The exposed edge of a β-strand poses a chemical problem: water already satisfies its backbone, so a binder must replace those hydrogen bonds and offer something more. Here the edge belongs to a CS domain-containing protein from Caenogastropoda, and the partner is a 66-residue minibinder. All structures and binding effects are computed, not measured.

Target: MAGAGERIATTSAVERGSEKVIVTCLVDGLQTTGLISKTPKDATISVKFAERGFDMTAVVKAKGKETTFRKVVRKLPGSINKDQCTWKVEKGKVIISLVKVSDGSWAVQLSQRGLEQQSDDEEED

Starting binder: QQQQQQQQQLVRQFQNAQNGQQVYVSDYGNVPPETLQRFIRDIIEDVRRDQRLENRLARRRARRQQ

Here is the predicted structure of the unmutated complex.
Amino acid sequence: MAGAGERIATTSAVERGSEKVIVTCLVDGLQTTGLISKTPKDATISVKFAERGFDMTAVVKAKGKETTFRKVVRKLPGSINKDQCTWKVEKGKVIISLVKVSDGSWAVQLSQRGLEQQSDDEEED
Amino acid sequence: QQQQQQQQQLVRQFQNAQNGQQVYVSDYGNVPPETLQRFIRDIIEDVRRDQRLENRLARRRARRQQ
Repeated sequence: MAGAGERIATTSAVERGSEKVIVTCLVDGLQTTGLISKTPKDATISVKFAERGFDMTAVVKAKGKETTFRKVVRKLPGSINKDQCTWKVEKGKVIISLVKVSDGSWAVQLSQRGLEQQSDDEEED
Repeated sequence: QQQQQQQQQLVRQFQNAQNGQQVYVSDYGNVPPETLQRFIRDIIEDVRRDQRLENRLARRRARRQQ
């Protein structure tokens, strides 16, 4: 559950070739500066990669208001190479490149459950 | 309720439409349909651009090998 002023980012995922998954998170209101190497304007973006997950947090300041967008996946369909995963920004979105450890397709798992494979039954106290 | 049906229809159309390239969208319930449509359109354009680039690079590699 998102905290006060925090929103879960609308997220898309598409496989690219056999080795990557491109994840795009909608961050409405995100502005960028630069032409070739775009960077966030008046915003702070954090993307953390784990062995089988990621945590994107974007804090956007616009018009005197601060909005936090977040997407956390605790159990992806497969493991990822943390050191090879990257991210970048464009106007209104954060684009994440996940590099899979195994070249197997995630298409079945994505169609059935999306990015998050962890069920409520796997919850811990 | 009408907004939720529009969002679901947009996402289903998107997920089915990409010429064998499956794209999955989640967490769209709090996004107005207009914003979701723009988000989806941008992704479609990016996917198609990447596919065209790959096709061009494959043709260049084939010419070099012959």

The binder's second strand pairs with the target's Thr11 and Ala13, and its second helix lies alongside. Each mutant is made from the best design so far, the template, and compared with it.

What is the verdict on Asp27→Glu/Phe39→Pro? Very unfavourable: predicted binding falls sharply. The binder's Asp27 had a salt bridge to the target's Lys71, and Phe39 covered the target's Thr10, Ser12, Thr24 and Leu26. The mutant cannot be placed reliably. Proline in a helix is the obvious suspect, but neither substitution is tested alone.

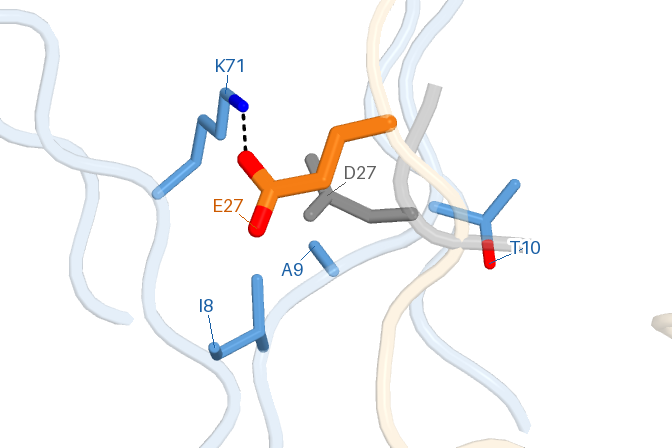
Asp27→Glu near Ile8, Thr10 and Lys71, with the old side chain gray, the new one orange and target residues blue. Dashes in these pictures mark polar contacts in a single prediction; a bond that most other predictions lack is treated as absent in the text.

Does Tyr28→Thr hurt or help? Neither, the prediction says. Both side chains only graze the target's Thr10 from a binder loop, so the ring seems to contribute little.

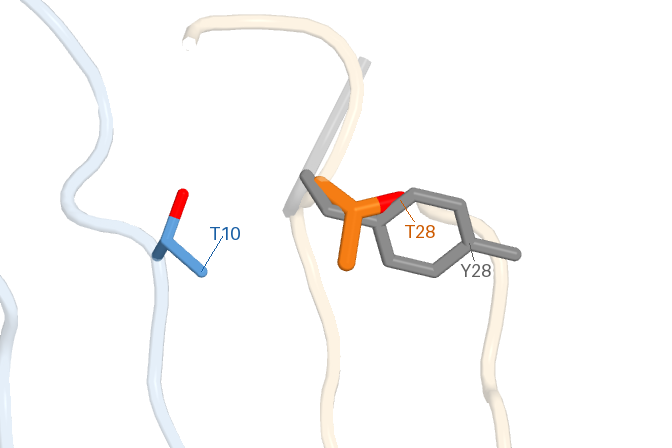
Tyr28→Thr beside the target's Thr10.

How does Tyr28→Arg stack up against the template? Roughly level in modelled binding. Arginine rests against the target's Ile8, while the binder's Asp27 loses its contacts with Ile8 and Lys71. Small gains elsewhere may compensate.

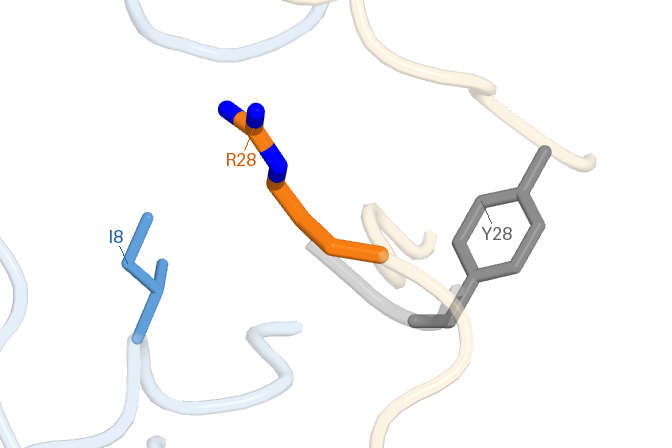
Tyr28→Arg by the target's Ile8, with the old binder overlaid on the new pose.

Up, down or flat for Asp27→Arg? Predicted binding goes down. The residue keeps its contact with the target's Ile8 and its backbone hydrogen bond to Thr10, but loses the Lys71 salt bridge. The previous mutant lost that bridge without penalty, so placing a positive charge near the lysine may be the greater problem.

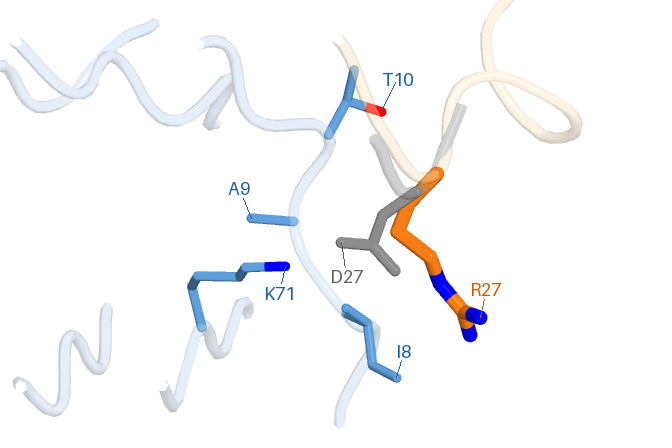
Asp27→Arg with the target's Ile8, Thr10 and Lys71.

Would switching to Gln13→Ile improve our binder? Yes, it is a predicted improvement and becomes the template. Glutamine made no steady contact from the binder's first strand, whereas isoleucine sits against the target's Ser111. The binder's Val11 also gains the target's Arg113 and Gly114, though Val31 loses Leu26. A β-branched residue may steady this strand.

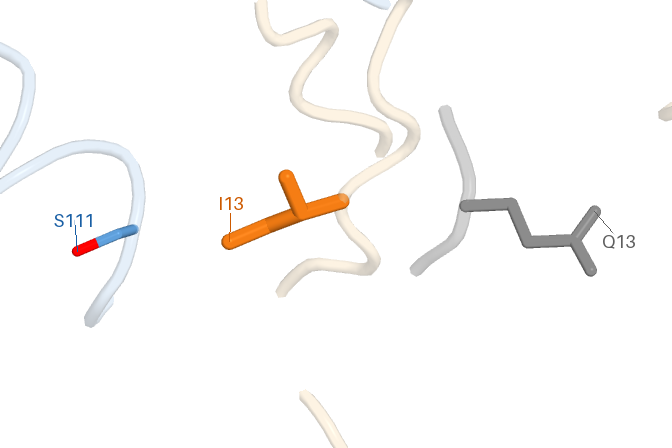
Gln13→Ile by the target's Ser111, with the old binder overlaid on the new pose.

Is the Val47→Glu mutant expected to bind more tightly? Yes, and it is carried forward. Valine, on the binder's second helix, only brushed the target's Val14. Glutamate lays its methylenes against that residue and forms a salt bridge with the target's Arg16, so its length and charge both appear useful.

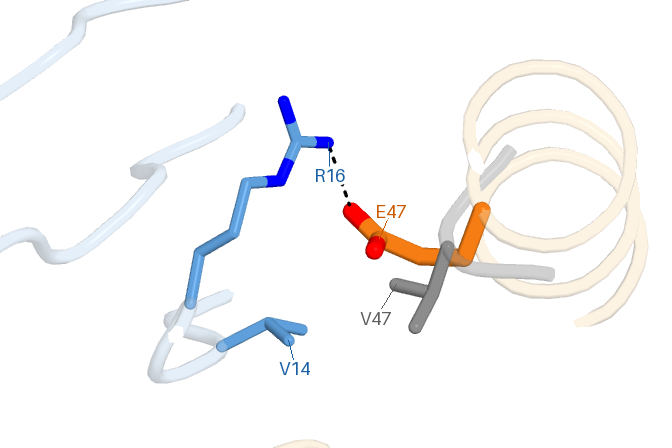
Val47→Glu with the target's Val14 and Arg16.

What verdict does Ile13→Thr earn? Neutral: computed binding is flat, and isoleucine stays. Threonine makes only slight contact with the target's Ser111. It too is β-branched, which suggests that strand preference matters more here than a greasy surface.

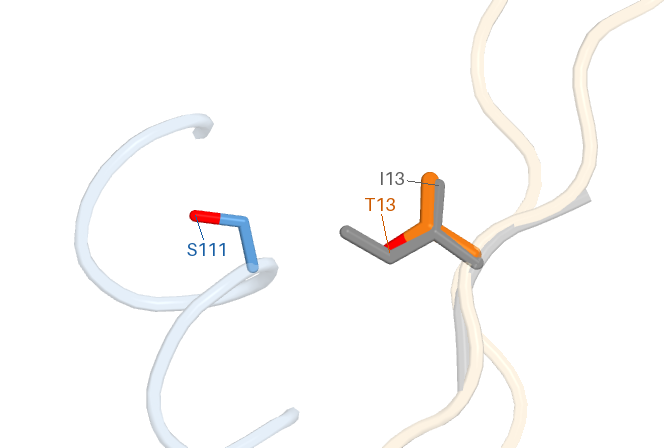
Ile13→Thr beside the target's Ser111.

Is Val11→Leu a help or a hindrance? It is predicted to hurt. Valine nestles against the target's Ser111, Arg113 and Gly114. Leucine loses Ser111, and the binder's Asn30 drops its hydrogen bond to the target's Ile8 backbone. The longer side chain probably fits this spot less well.

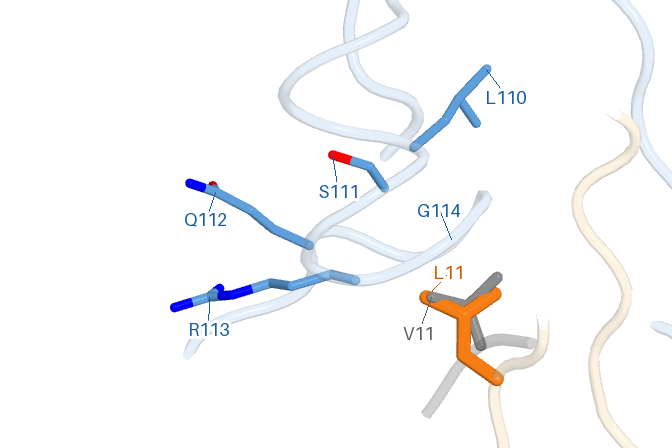
Val11→Leu against the target's Leu110 to Gly114.

Where does Ile43→Val/Asp50→Glu stand against the template? Ahead in predicted binding, so both substitutions are kept. Isoleucine touched the target's Thr24, and valine meets Ser12 as well. Glutamate retains aspartate's salt bridge to the target's Arg16 and also lies against that side chain. Either change could be responsible.

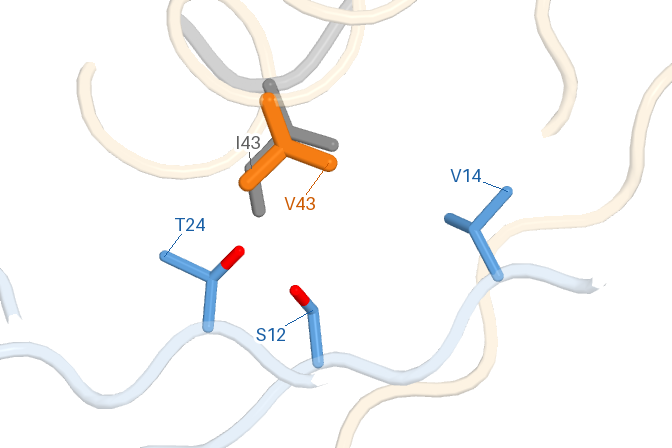
Ile43→Val among the target's Ser12, Val14 and Thr24.

Does Leu10→Tyr/Val43→Leu send binding up, down or nowhere? Far down, in the prediction. Tyrosine touches the target's Arg113 as leucine did. At binder position 43, leucine loses the target's Ser12, while nearby Phe39 loses Thr11. Extra bulk may unseat the helix, but these modest contact changes do not fully explain the drop or single out either substitution.

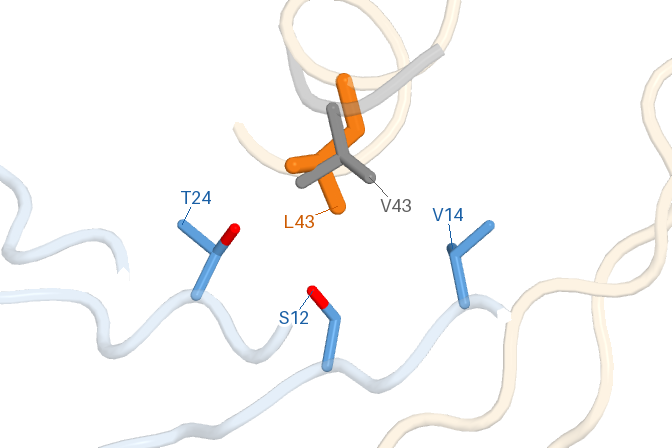
Val43→Leu among the target's Ser12, Val14 and Thr24.

Would Val23→Ala be a better binder to continue with? No, it is a predicted setback. Valine presses on the target's Val14 from the pairing strand, while alanine hardly reaches it. The binder's Glu50 also loses its salt bridge to Arg16. A lone methyl is probably too small for this hydrophobic contact.

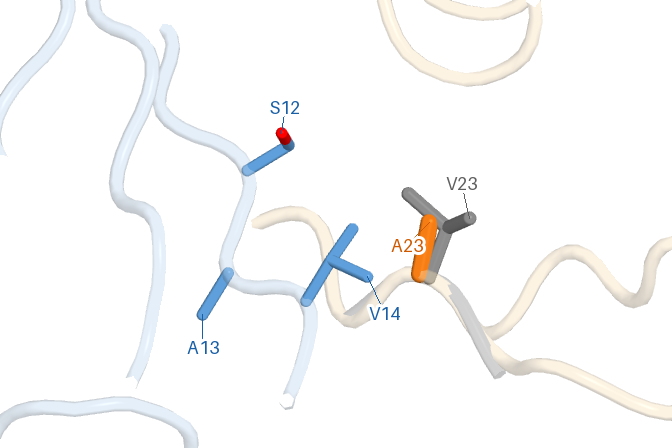
Val23→Ala opposite the target's Ser12, Ala13 and Val14.

Does Gln22→Arg tighten modelled binding? No, it is essentially unchanged. Both residues skim the target's Ala13 and Val14, and arginine adds only a glancing touch on Ser111. The new charge apparently finds no partner.

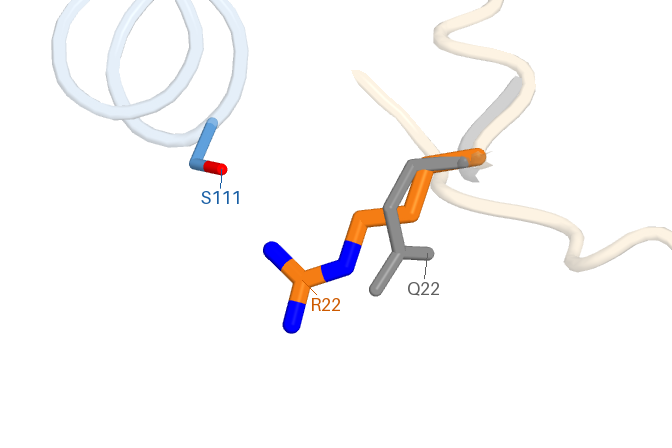
Gln22→Arg near the target's Ser111.

How should we judge Ser26→Asn? Unfavourable: expected binding drops. The backbone still pairs with the target's Thr11, but serine's hydrogen bond to Lys71 is gone. The binder's Asp27 also loses its contacts with Ile8, Thr10 and Lys71, although Tyr28 gains some nearby. The larger amide seems to disturb the adjoining loop.

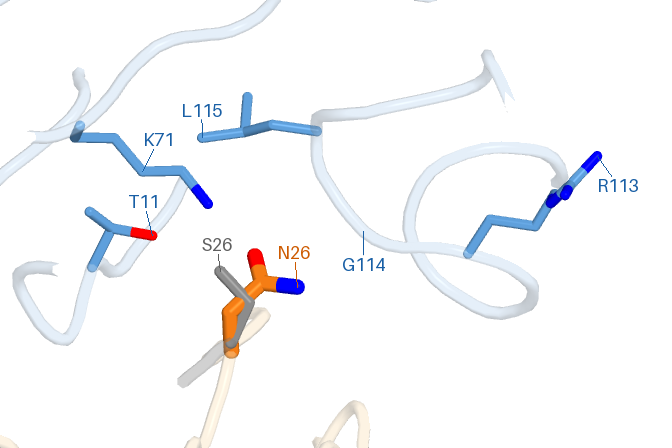
Ser26→Asn with the target's Thr11, Lys71 and Arg113 to Leu115.

Does Gln21→Arg help or hurt? It hurts predicted binding. Glutamine lay against the target's Val14 and hydrogen-bonded to the Glu15 backbone. Arginine does neither, merely grazing Glu15 and Arg16, and the binder's Glu50 loses its salt bridge. Repulsion from the target's Arg16 may add to the cost.

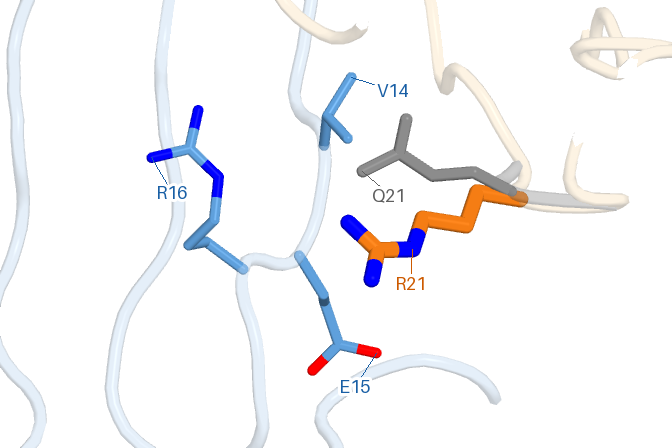
Gln21→Arg beside the target's Val14, Glu15 and Arg16.

How does Gln9→Asn compare with the template? About level, by computation. Glutamine had no steady contact from this binder loop, and asparagine's faint touch on the target's Arg113 seems too little to matter.

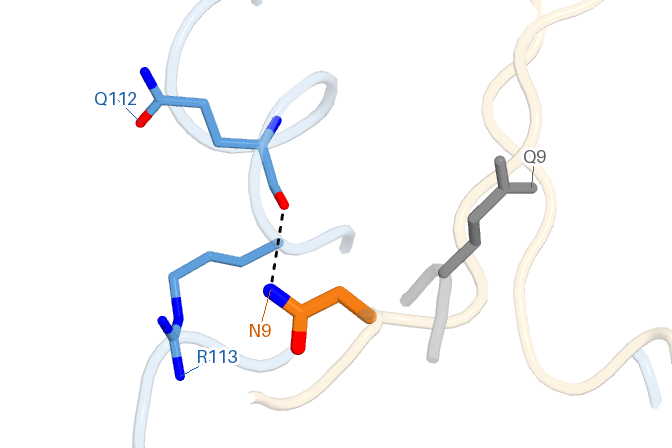
Gln9→Asn near the target's Gln112 and Arg113.

Up, down or flat for Gln7→Gly/Val23→Ile? Flat in the prediction, so neither is kept. Glycine just brushes the target's Ile8, where glutamine had no lasting contact. Isoleucine meets the target's Val14 as valine did, which fits a need for more bulk than alanine offers.

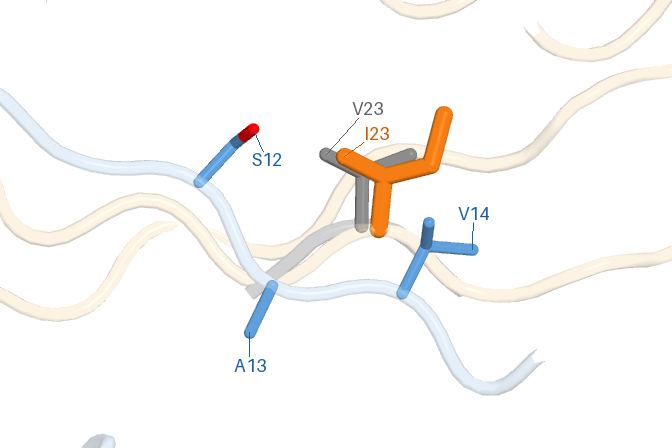
Val23→Ile opposite the target's Ser12, Ala13 and Val14.

Would adopting Gln8→Ala improve the binder? No, it is predicted to be a lateral move. Neither side chain holds a steady contact with the target, so there is probably little to gain or lose.

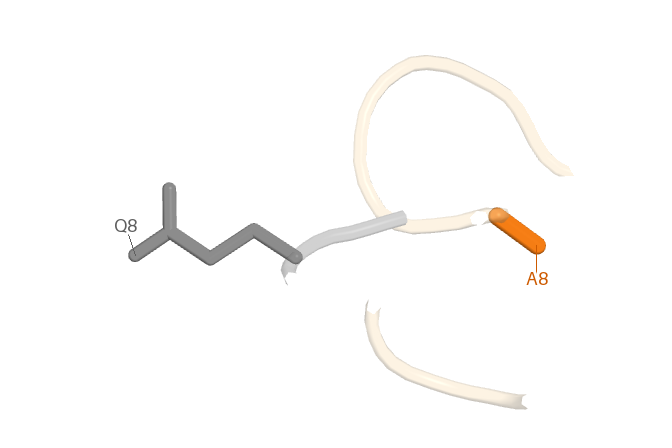
Gln8→Ala with the old binder overlaid on the new pose and no target residue close enough to draw.

The best design carries Gln13→Ile/Ile43→Val/Val47→Glu/Asp50→Glu. Its interface is modelled with confidence, and its predicted binding is far better than that of the starting design.

Final binder: QQQQQQQQQLVRIFQNAQNGQQVYVSDYGNVPPETLQRFIRDVIEDERREQRLENRLARRRARRQQ

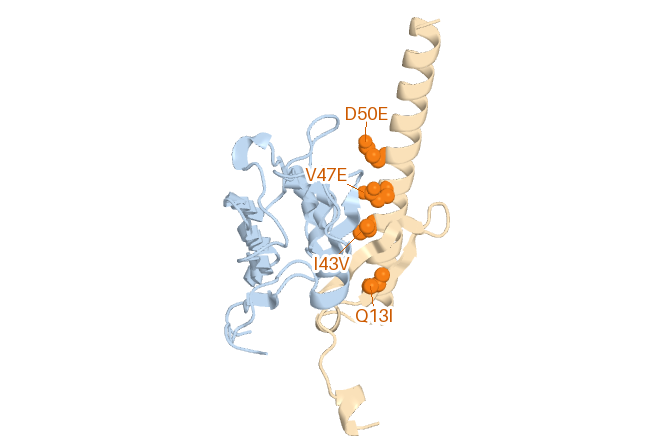
The final complex, with the target pale blue, the binder pale orange and the changed side chains as orange spheres.

What does this target want? The predictions favor a binder that pairs the backbone of positions 24 and 26 with the target's Ala13 and Thr11. Along that strand they favor glutamine at 21, valine or isoleucine at 23 against the target's Val14, and serine at 26 followed by aspartate at 27, both meeting the target's Lys71. Facing the target's Ser111, they favor valine at 11 and a β-branched residue at 13.

On the binder's helix, the favored arrangement has Phe39 and a compact Val43 over the target's Ser12 and Thr24, Asp46 paired with the target's Lys93, and glutamates at 47 and 50 reaching Arg16. The valine and Glu50 are supported only as a pair.

The predictions argue against arginine at binder positions 21 and 27, larger side chains at 11 and 26, and alanine at 23. Proline at 39 and leucine at 43 are suspect, though each appears only in a double mutant. Positions 7 to 9, 22 and 28 tolerate the substitutions tried but gain nothing from them.